# Designing a minibinder against a bacterial DUF1232 protein

Our target was a DUF1232 domain-containing protein from bacteria.

Target sequence: MEEKLRKYCKETDIPQLVKRVEEKLKRTSPTMEYVRNLILDVKLFLRLLTDEEFDLKEEAKRDMVCALLYFVEEKDSIPDWFPIIGLWDDYKVVRYVKNKHADEIARYFSVTKHFIANYF

Starting binder sequence: GREFVRELRKEIKKIKDPEMKRMLRLIANFIEEVLAKEGIEGVVSKKELYRLMMKVLERYGDSMDDDLAKRVAKTIYDVWKRLQ

A model of the two together, with the target as the first chain:
């Protein structure tokens, strides 16, 4: 999983990444539970990366940027005949990072009142 | 749907990889149940196939690594395409 997470990882402009992620989210229909969970977790990462009042740890920041790059990148390994497996693949990468940094995410919720309301 | 499930089970019999064979048997039984409940007895449309595959991934996706999931999905798709 770490190898997959790093595949598209690069130095990136956060505002530009946010724009790319938001455009893909507009095209992502929440038809299944895992797709809804992917959408929620992607939105969580966007919030953590853009909240100027929260000092996100560098390892968590890098991993969340890498996961979002993975989410927005066009992957040559996704078969043209079966694009839906790409969303499942994205879900596994995003879920991996969410689980890896669960303590940092919990810390965010403990210090921000407004985000809890938006997340749920 | 009866022809799709029948052809899928024929392909499963040809599979030598025990893990792939076991997973596809479980998935074929699940697909048969879904098609029966939804009343899809004839040709399975492309839209219906994609919905089936989303349900398969939701139920069995964590039971397969990436390579197995791709091979399983490829087998199901190839059987479906043959019947079009």
């Amino acid at each position: 999983m770490e190898e997959k997470l790093r595949k598209y990882c690069k130095e990136t402009d956060i505002p530009q990444l946010v724009k790319r992620v938001e455009e893909k989210l507009k095209r992502t229909s929440p038809t299944m539970e895992y797709v809804r969970n992917l959408i929620l977790d992607v939105k969580l990462f966007l919030r953590l990366l853009t909240d100027e009042e929260f000092d996100l740890k560098e390892e968590a920041k890098r991993d969340m940027v890498c996961a979002l790059l993975y989410f927005v990148e066009e992957k040559d390994s996704i078969p043209d005949w079966f694009p839906i497996i790409g969303l499942w693949d994205d879900y596994k990468v995003v879920r991996y990072v969410k689980n890896k940094h669960a303590d940092e995410i919990a810390r965010y919720f403990s210090v921000t009142k407004h985000f809890i309301a938006n997340y749920f | 749907g009866r022809e799709f499930v029948r052809e899928l089970r024929k392909e499963i019999k040809k599979i030598k990889d025990p893990e792939m064979k076991r997973m596809l048997r479980l998935i074929a039984n699940f697909i048969e149940e879904v098609l029966a409940k939804e009343g899809i007895e004839g040709v399975v449309s492309k839209k219906e196939l994609y919905r089936l595959m989303m349900k398969v991934l939701e139920r069995y996706g964590d039971s397969m690594d990436d390579d197995l999931a791709k091979r399983v999905a490829k087998t199901i798709y190839d059987v479906w395409k043959r019947l079009q």

Nothing here was measured: the structures were predicted, and every outcome was inferred from them.

## 1. Glu58 to Lys

We began in the binder's third helix, where changing Glu58 to Lys gave a mutant that scored below the parent sequence. The glutamate had sat near the target's Glu33, so a positive charge might have seemed a better partner. But it had also hydrogen-bonded to that residue's backbone, and with lysine the binder could not be placed reliably. That bond may have mattered more than the repulsion. Glu58 stayed.

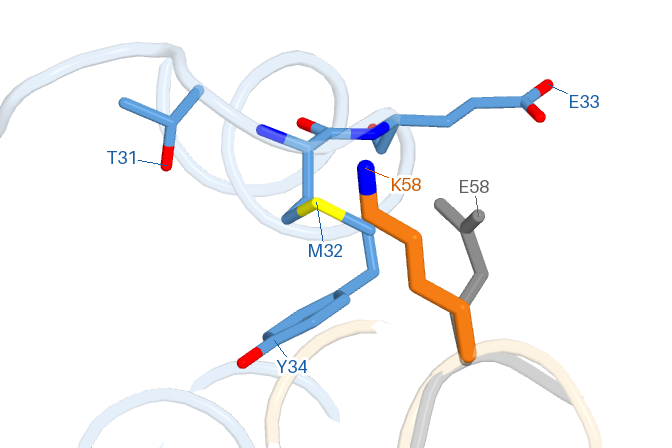
Glu58 to Lys, laid onto the parent's pose, with the old side chain gray, the new one orange, and target residues Thr31, Met32, Glu33 and Tyr34 blue. Here and below, any dashes link polar atoms that lie close in one sampled model; the description keeps to bonds found in a majority of the models.

## 2. Leu57 to Phe

Next door, the binder's Leu57 became Phe, and the modelled interface improved greatly. Leucine had rested against the target's Trp88, whereas phenylalanine reached both Trp88 and Ile85. The larger ring probably covered this hydrophobic patch more fully. Other contacts shifted too, with the binder's Met53 moving from target Phe82 to Ile84. This mutant became the parent sequence.

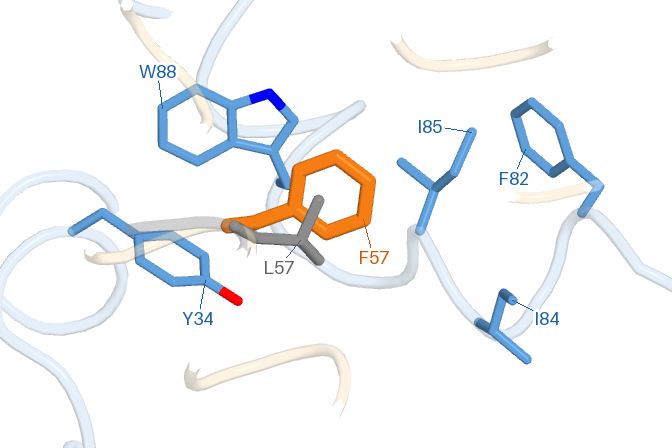
Leu57 to Phe, with target residues Tyr34, Phe82, Ile84, Ile85 and Trp88.

## 3. Ala69 to Leu

In the binder's fourth helix, Ala69 to Leu was predicted to be advantageous. Alanine had made no consistent contact, but leucine reached the target's Ile85, apparently extending the hydrophobic cluster around binder Phe57. That ring also picked up target Ile84, while the binder's Tyr50 and Met53 moved onto target Phe82. We carried Leu69 forward alongside Phe57.

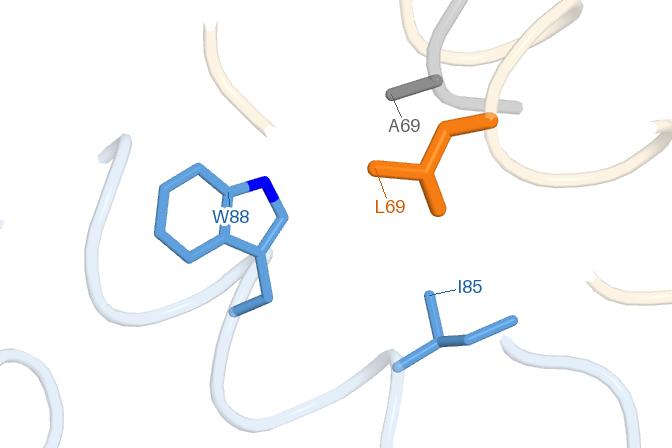
Ala69 to Leu, with target residues Ile85 and Trp88.

## 4. Glu58 to Phe

When the binder's Glu58 was changed to Phe, the modelled interface deteriorated sharply. In this parent sequence, glutamate hydrogen-bonded to the backbone of both Glu33 and Tyr34 on the target. Phenylalanine lay against the same residues, but its ring could not make those bonds. Packing seemed a poor substitute, even with new contacts from the binder's Met54, and the mutation was dropped.

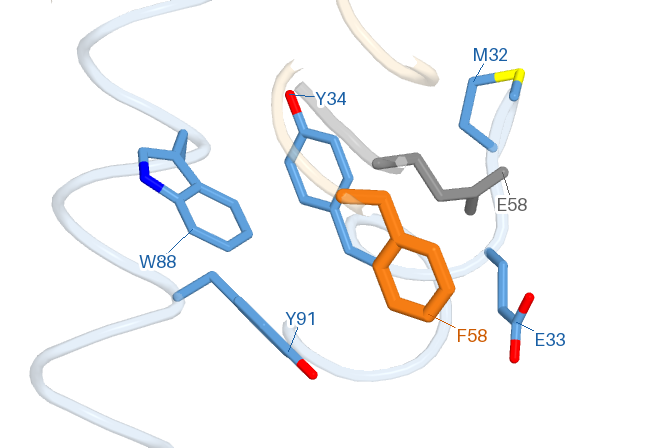
Glu58 to Phe, with target residues Met32, Glu33, Tyr34, Trp88 and Tyr91.

## 5. Leu49 to Phe

With Leu49 changed to Phe in its third helix, the binder was predicted to bind more weakly. Leucine had only grazed the target's Phe82, and the new ring made fuller contact. However, the binder's Ala73 and Tyr77 both lost touch with that same residue, so the gain may have come at their expense. We kept Leu49.

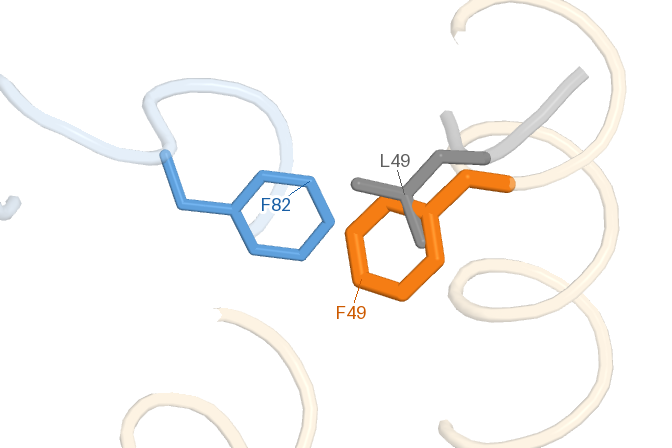
Leu49 to Phe, with the target's Phe82.

## 6. Asp66 to Glu

The mutation of Asp66 to Glu, in the binder's fourth helix, was predicted to be severely damaging. Aspartate had formed salt bridges with the target's Lys4 and Lys92, despite lying near its Asp89. Glutamate preserved the charge and added just one methylene group, yet no dependable binding arrangement emerged. This suggested that the exact placement of the charge mattered, and Asp66 was retained.

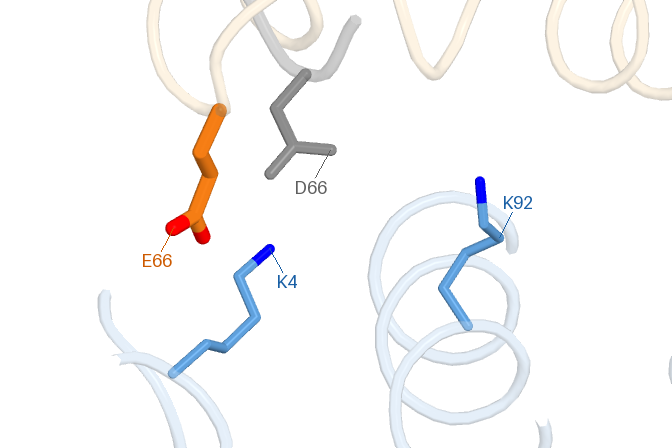
Asp66 to Glu, with target residues Lys4 and Lys92.

## 7. Asp66 to Ala

Changing the binder's Asp66 to Ala also gave a mutant that scored far below the parent sequence. Alanine would have removed any repulsion from target Asp89, but it had nothing to offer the target's Lys4 and Lys92. The binder's position became uncertain, plausibly for want of those salt bridges, and the mutant was set aside.

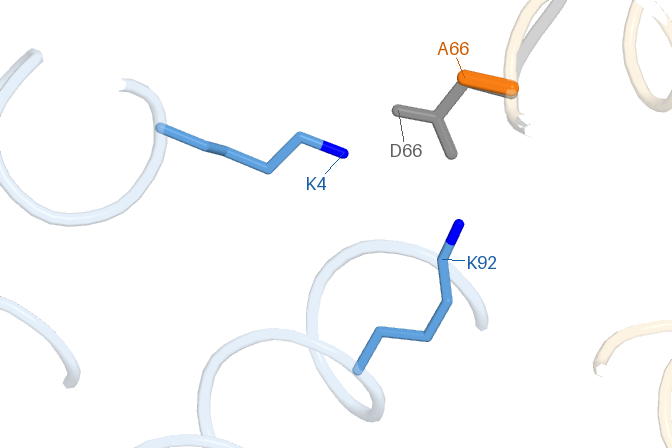
Asp66 to Ala, laid onto the parent's pose, with target residues Lys4 and Lys92.

## 8. Glu58 to Leu

Back in the binder's third helix, Glu58 to Leu made the modelled interface deteriorate. Leucine still touched the target's Tyr34, and binder Met54 gained contacts with target Tyr34 and Ile84, but the backbone hydrogen bonds were gone. The penalty was milder than with phenylalanine, perhaps because leucine was easier to accommodate. Glutamate remained.

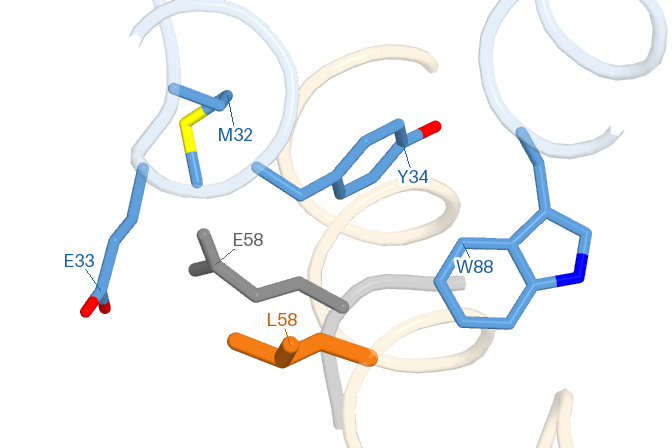
Glu58 to Leu, with target residues Met32, Glu33, Tyr34 and Trp88.

## 9. Ala73 to Gly

With Ala73 changed to Gly in its fourth helix, the binder was predicted to bind much more weakly. Alanine's methyl group had sat against target Phe82, while glycine merely brushed target Ile84. The binder's Tyr50 and Met53 also left Phe82, and its Glu58 lost the hydrogen bond to target Tyr34, although some contacts formed elsewhere. Glycine may have both left a gap and loosened the helix. We kept the alanine.

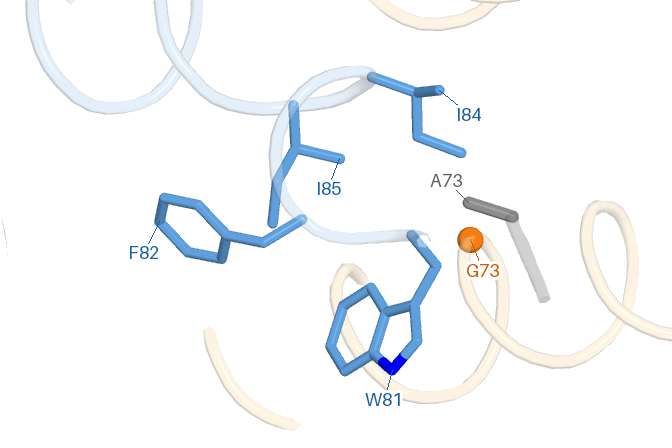
Ala73 to Gly, with target residues Trp81, Phe82, Ile84 and Ile85.

## 10. Leu69 to Val

The binder carrying Leu69 to Val scored below the parent sequence. Valine was still hydrophobic, but like the original alanine it made no lasting contact, and the packing against target Ile85 disappeared. The position appeared to need leucine's reach, and leucine stayed.

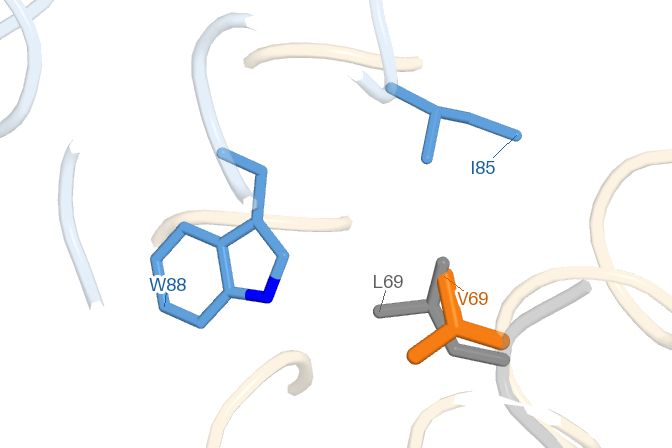
Leu69 to Val, with target residues Ile85 and Trp88.

## 11. Lys74 to Tyr

Further along the binder's fourth helix, Lys74 to Tyr was predicted to be highly damaging. Lysine had lain against the target's Trp81, as its long, flexible chain allowed. A rigid ring may not have fitted there, but the mutant's placement was too uncertain for contacts to tell us. The parent sequence was unchanged.

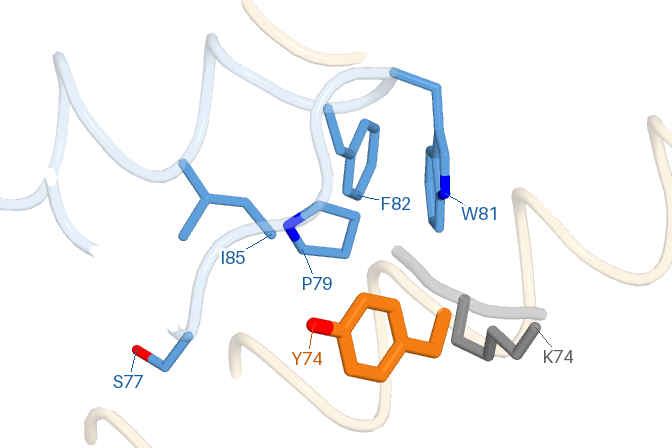
Lys74 to Tyr, with target residues including Pro79, Trp81, Phe82 and Ile85.

## 12. Asp66 to Ser

The binder's Asp66 then became Ser, and the modelled interface deteriorated badly. Serine was small and polar, but without a charge it could not replace the salt bridges to target Lys4 and Lys92, and no convincing complex was predicted. Polarity alone seemed insufficient, and we stayed with aspartate.

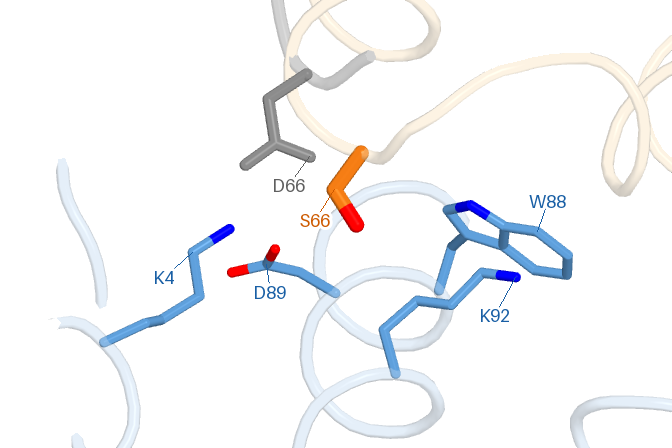
Asp66 to Ser, with target residues Lys4, Trp88, Asp89 and Lys92.

## 13. Glu58 to Lys

Glu58 to Lys came up again, now in a binder carrying Phe57 and Leu69, and it scored far below the parent sequence. Once more, the binder had no well-defined position. Lysine's side chain could not accept hydrogen bonds from the backbone of target Glu33 and Tyr34, which probably outweighed any attraction to Glu33. The mutation was discarded.

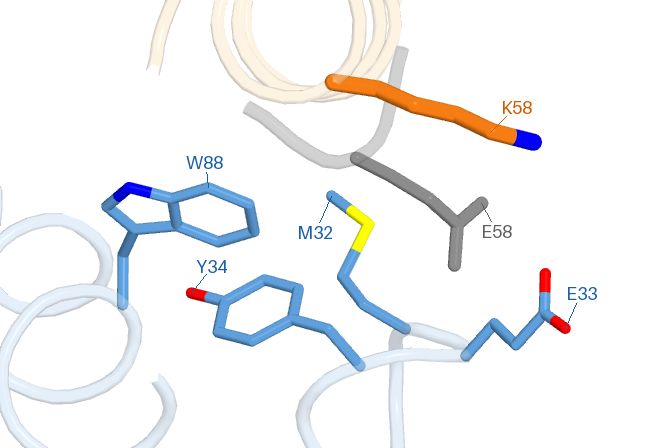
Glu58 to Lys, with target residues Met32, Glu33, Tyr34 and Trp88.

## 14. Phe57 to Trp

With Phe57 changed to Trp, the binder was predicted to bind more tightly. Phenylalanine had contacted the target's Ile84, Ile85 and Trp88. Tryptophan kept the packing against Ile85 and Trp88, reached target Tyr34, and hydrogen-bonded to the backbone at Ile84 and Ile85. A broader ring with an NH donor plausibly suited this hydrophobic patch and its accessible backbone.

Among other shifts, binder Leu69 gained target Trp88, while binder Asp66 lost its salt bridge to target Lys92. This mutant became the parent sequence.

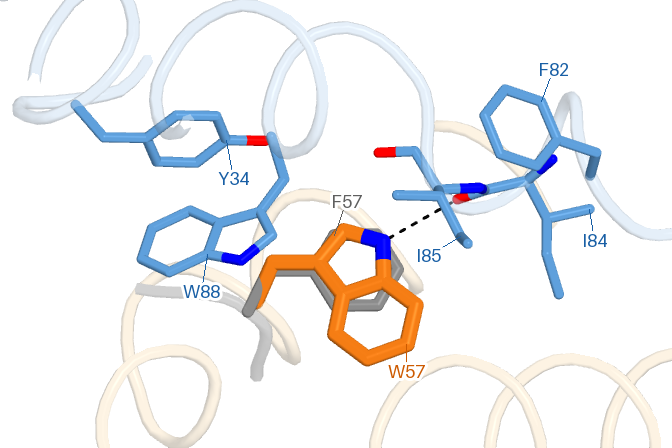
Phe57 to Trp, with target residues Tyr34, Phe82, Ile84, Ile85 and Trp88.

## 15. Leu69 to Tyr

Changing the binder's Leu69 to Tyr was predicted to be damaging. Tyrosine preserved leucine's contacts with target Ile85 and Trp88 and added hydrogen bonds to target Lys4 and Asp89, so the contacts did not explain the result. Its bulk, or the cost of drawing polar groups out of water, may have offset the new bonds. Leu69 was retained.

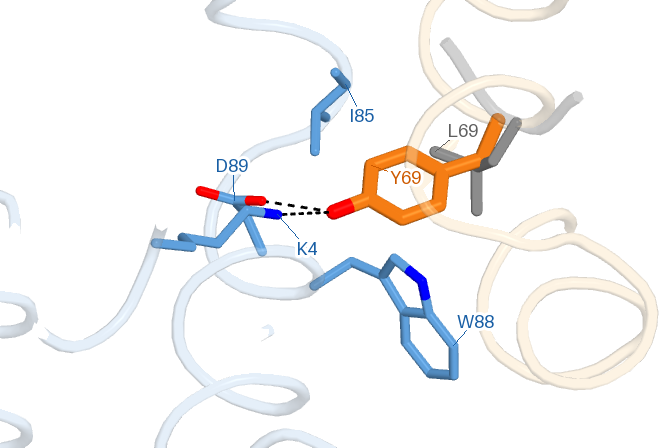
Leu69 to Tyr, with target residues Lys4, Ile85, Trp88 and Asp89.

## 16. Tyr50 to Lys

In the binder's third helix, Tyr50 to Lys was predicted to be tolerated, scoring about level with the parent sequence. Tyrosine had leaned on the target's Pro83 and Ile84, whereas lysine found no regular partner. That packing apparently contributed little. With nothing gained, we kept Tyr50.

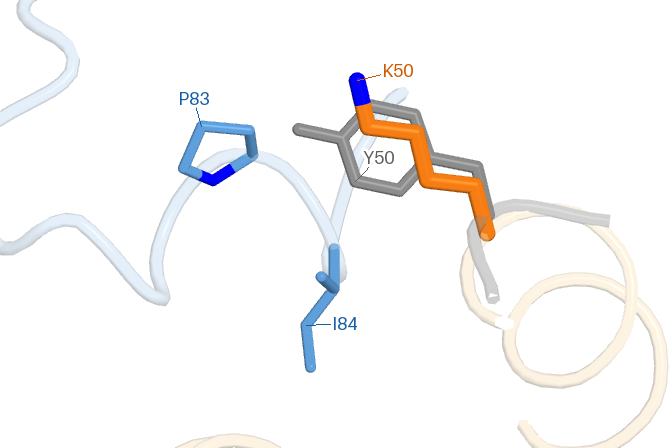
Tyr50 to Lys, with target residues Pro83 and Ile84.

## 17. Asp66 to Ser

Asp66 to Ser, repeated in the binder carrying Trp57, scored far below the parent sequence. By now the aspartate paired only with the target's Lys4, yet replacing it still left the binder without a reliable placement. The remaining salt bridge appeared important in its own right, and Asp66 stayed.

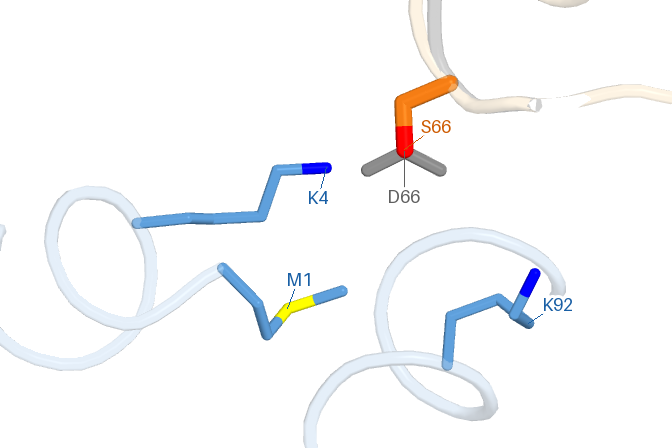
Asp66 to Ser, laid onto the parent's pose, with target residues Met1, Lys4 and Lys92.

## 18. Asp66 to Glu

In the same binder, Asp66 to Glu was again predicted to be strongly damaging. Glutamate could in principle have paired with target Lys4 as aspartate had, but the predicted complex was uncertain. Taken with alanine and serine, this pointed to a need for both a negative charge and a short side chain. The mutant was not kept.

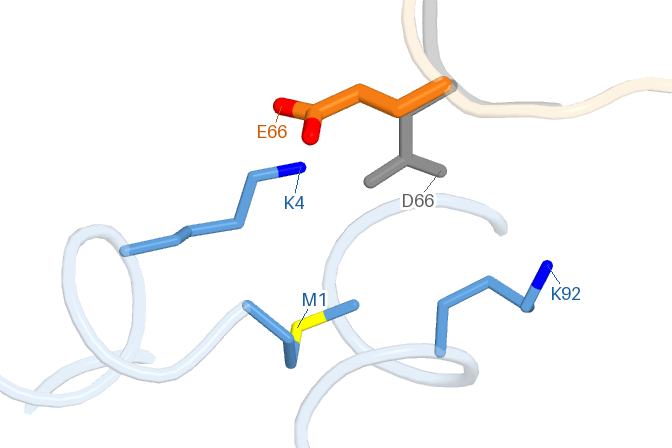
Asp66 to Glu, laid onto the parent's pose, with target residues Met1, Lys4 and Lys92.

## 19. Glu58 to Phe

When the binder's Glu58 was changed to Phe beside Trp57, the modelled interface deteriorated markedly. Like glutamate, the ring touched the target's Met32, Glu33 and Tyr34, but it lacked the backbone hydrogen bonds, and binder Trp57 lost contact with Tyr34. None of the replacements tried here could accept those bonds, which was probably their shared weakness. Glu58 remained.

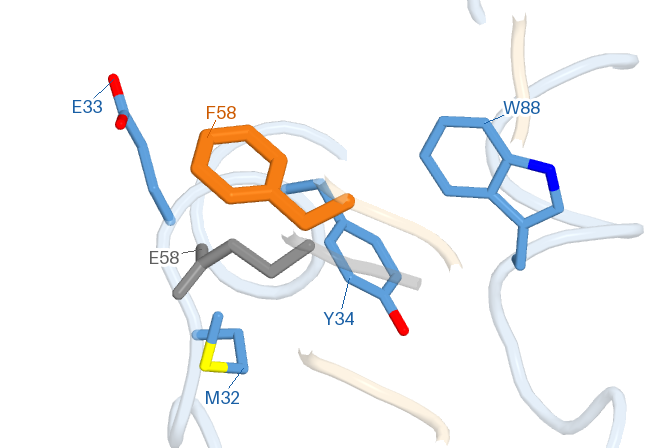
Glu58 to Phe, with target residues Met32, Glu33, Tyr34 and Trp88.

## What the predictions favored

The best design was mutant 14, which scored far above the starting binder and differed from it by Leu57 to Trp and Ala69 to Leu.

Final binder sequence: GREFVRELRKEIKKIKDPEMKRMLRLIANFIEEVLAKEGIEGVVSKKELYRLMMKVWERYGDSMDDDLLKRVAKTIYDVWKRLQ

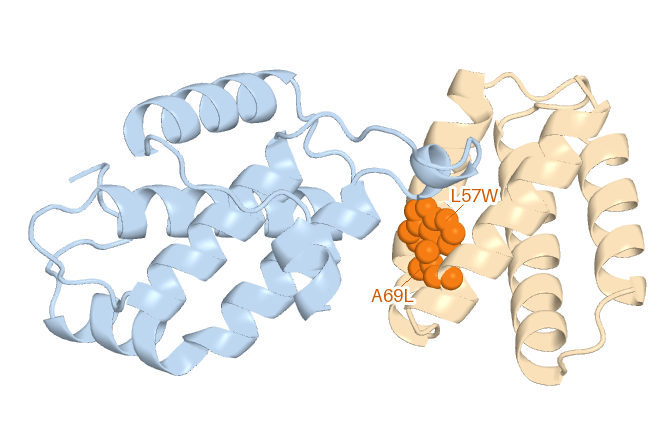
The final complex, with the target pale blue, the binder pale orange, and the side chains that differed from the start as orange spheres.

So what did this target want from a binder? The predictions favored hydrophobic coverage of its Ile85 and Trp88 from the binder's third and fourth helices. At binder position 57, that meant a large aromatic side chain, best of all tryptophan with its hydrogen bonding to the backbone. At position 69 it meant leucine, since alanine and valine fell short of the target and tyrosine scored lower despite reaching it.

The predictions also favored two acidic binder residues: Glu58 for the backbone of target Glu33 and Tyr34, and the short Asp66 for target Lys4. Near the target's Trp81, they preferred binder Ala73 to glycine and Lys74 to tyrosine, whereas the ring of binder Tyr50 seemed dispensable. The binder's Asp62 paired with target Arg95 and its Tyr77 lay against target Trp81, but neither was mutated, so their importance remained untested.

The changes to avoid, on these predictions, were trading backbone hydrogen bonds for packing, reversing a charge merely because a like charge sat nearby, lengthening or neutralizing the binder's Asp66, and adding bulk where it cost neighboring residues their contacts.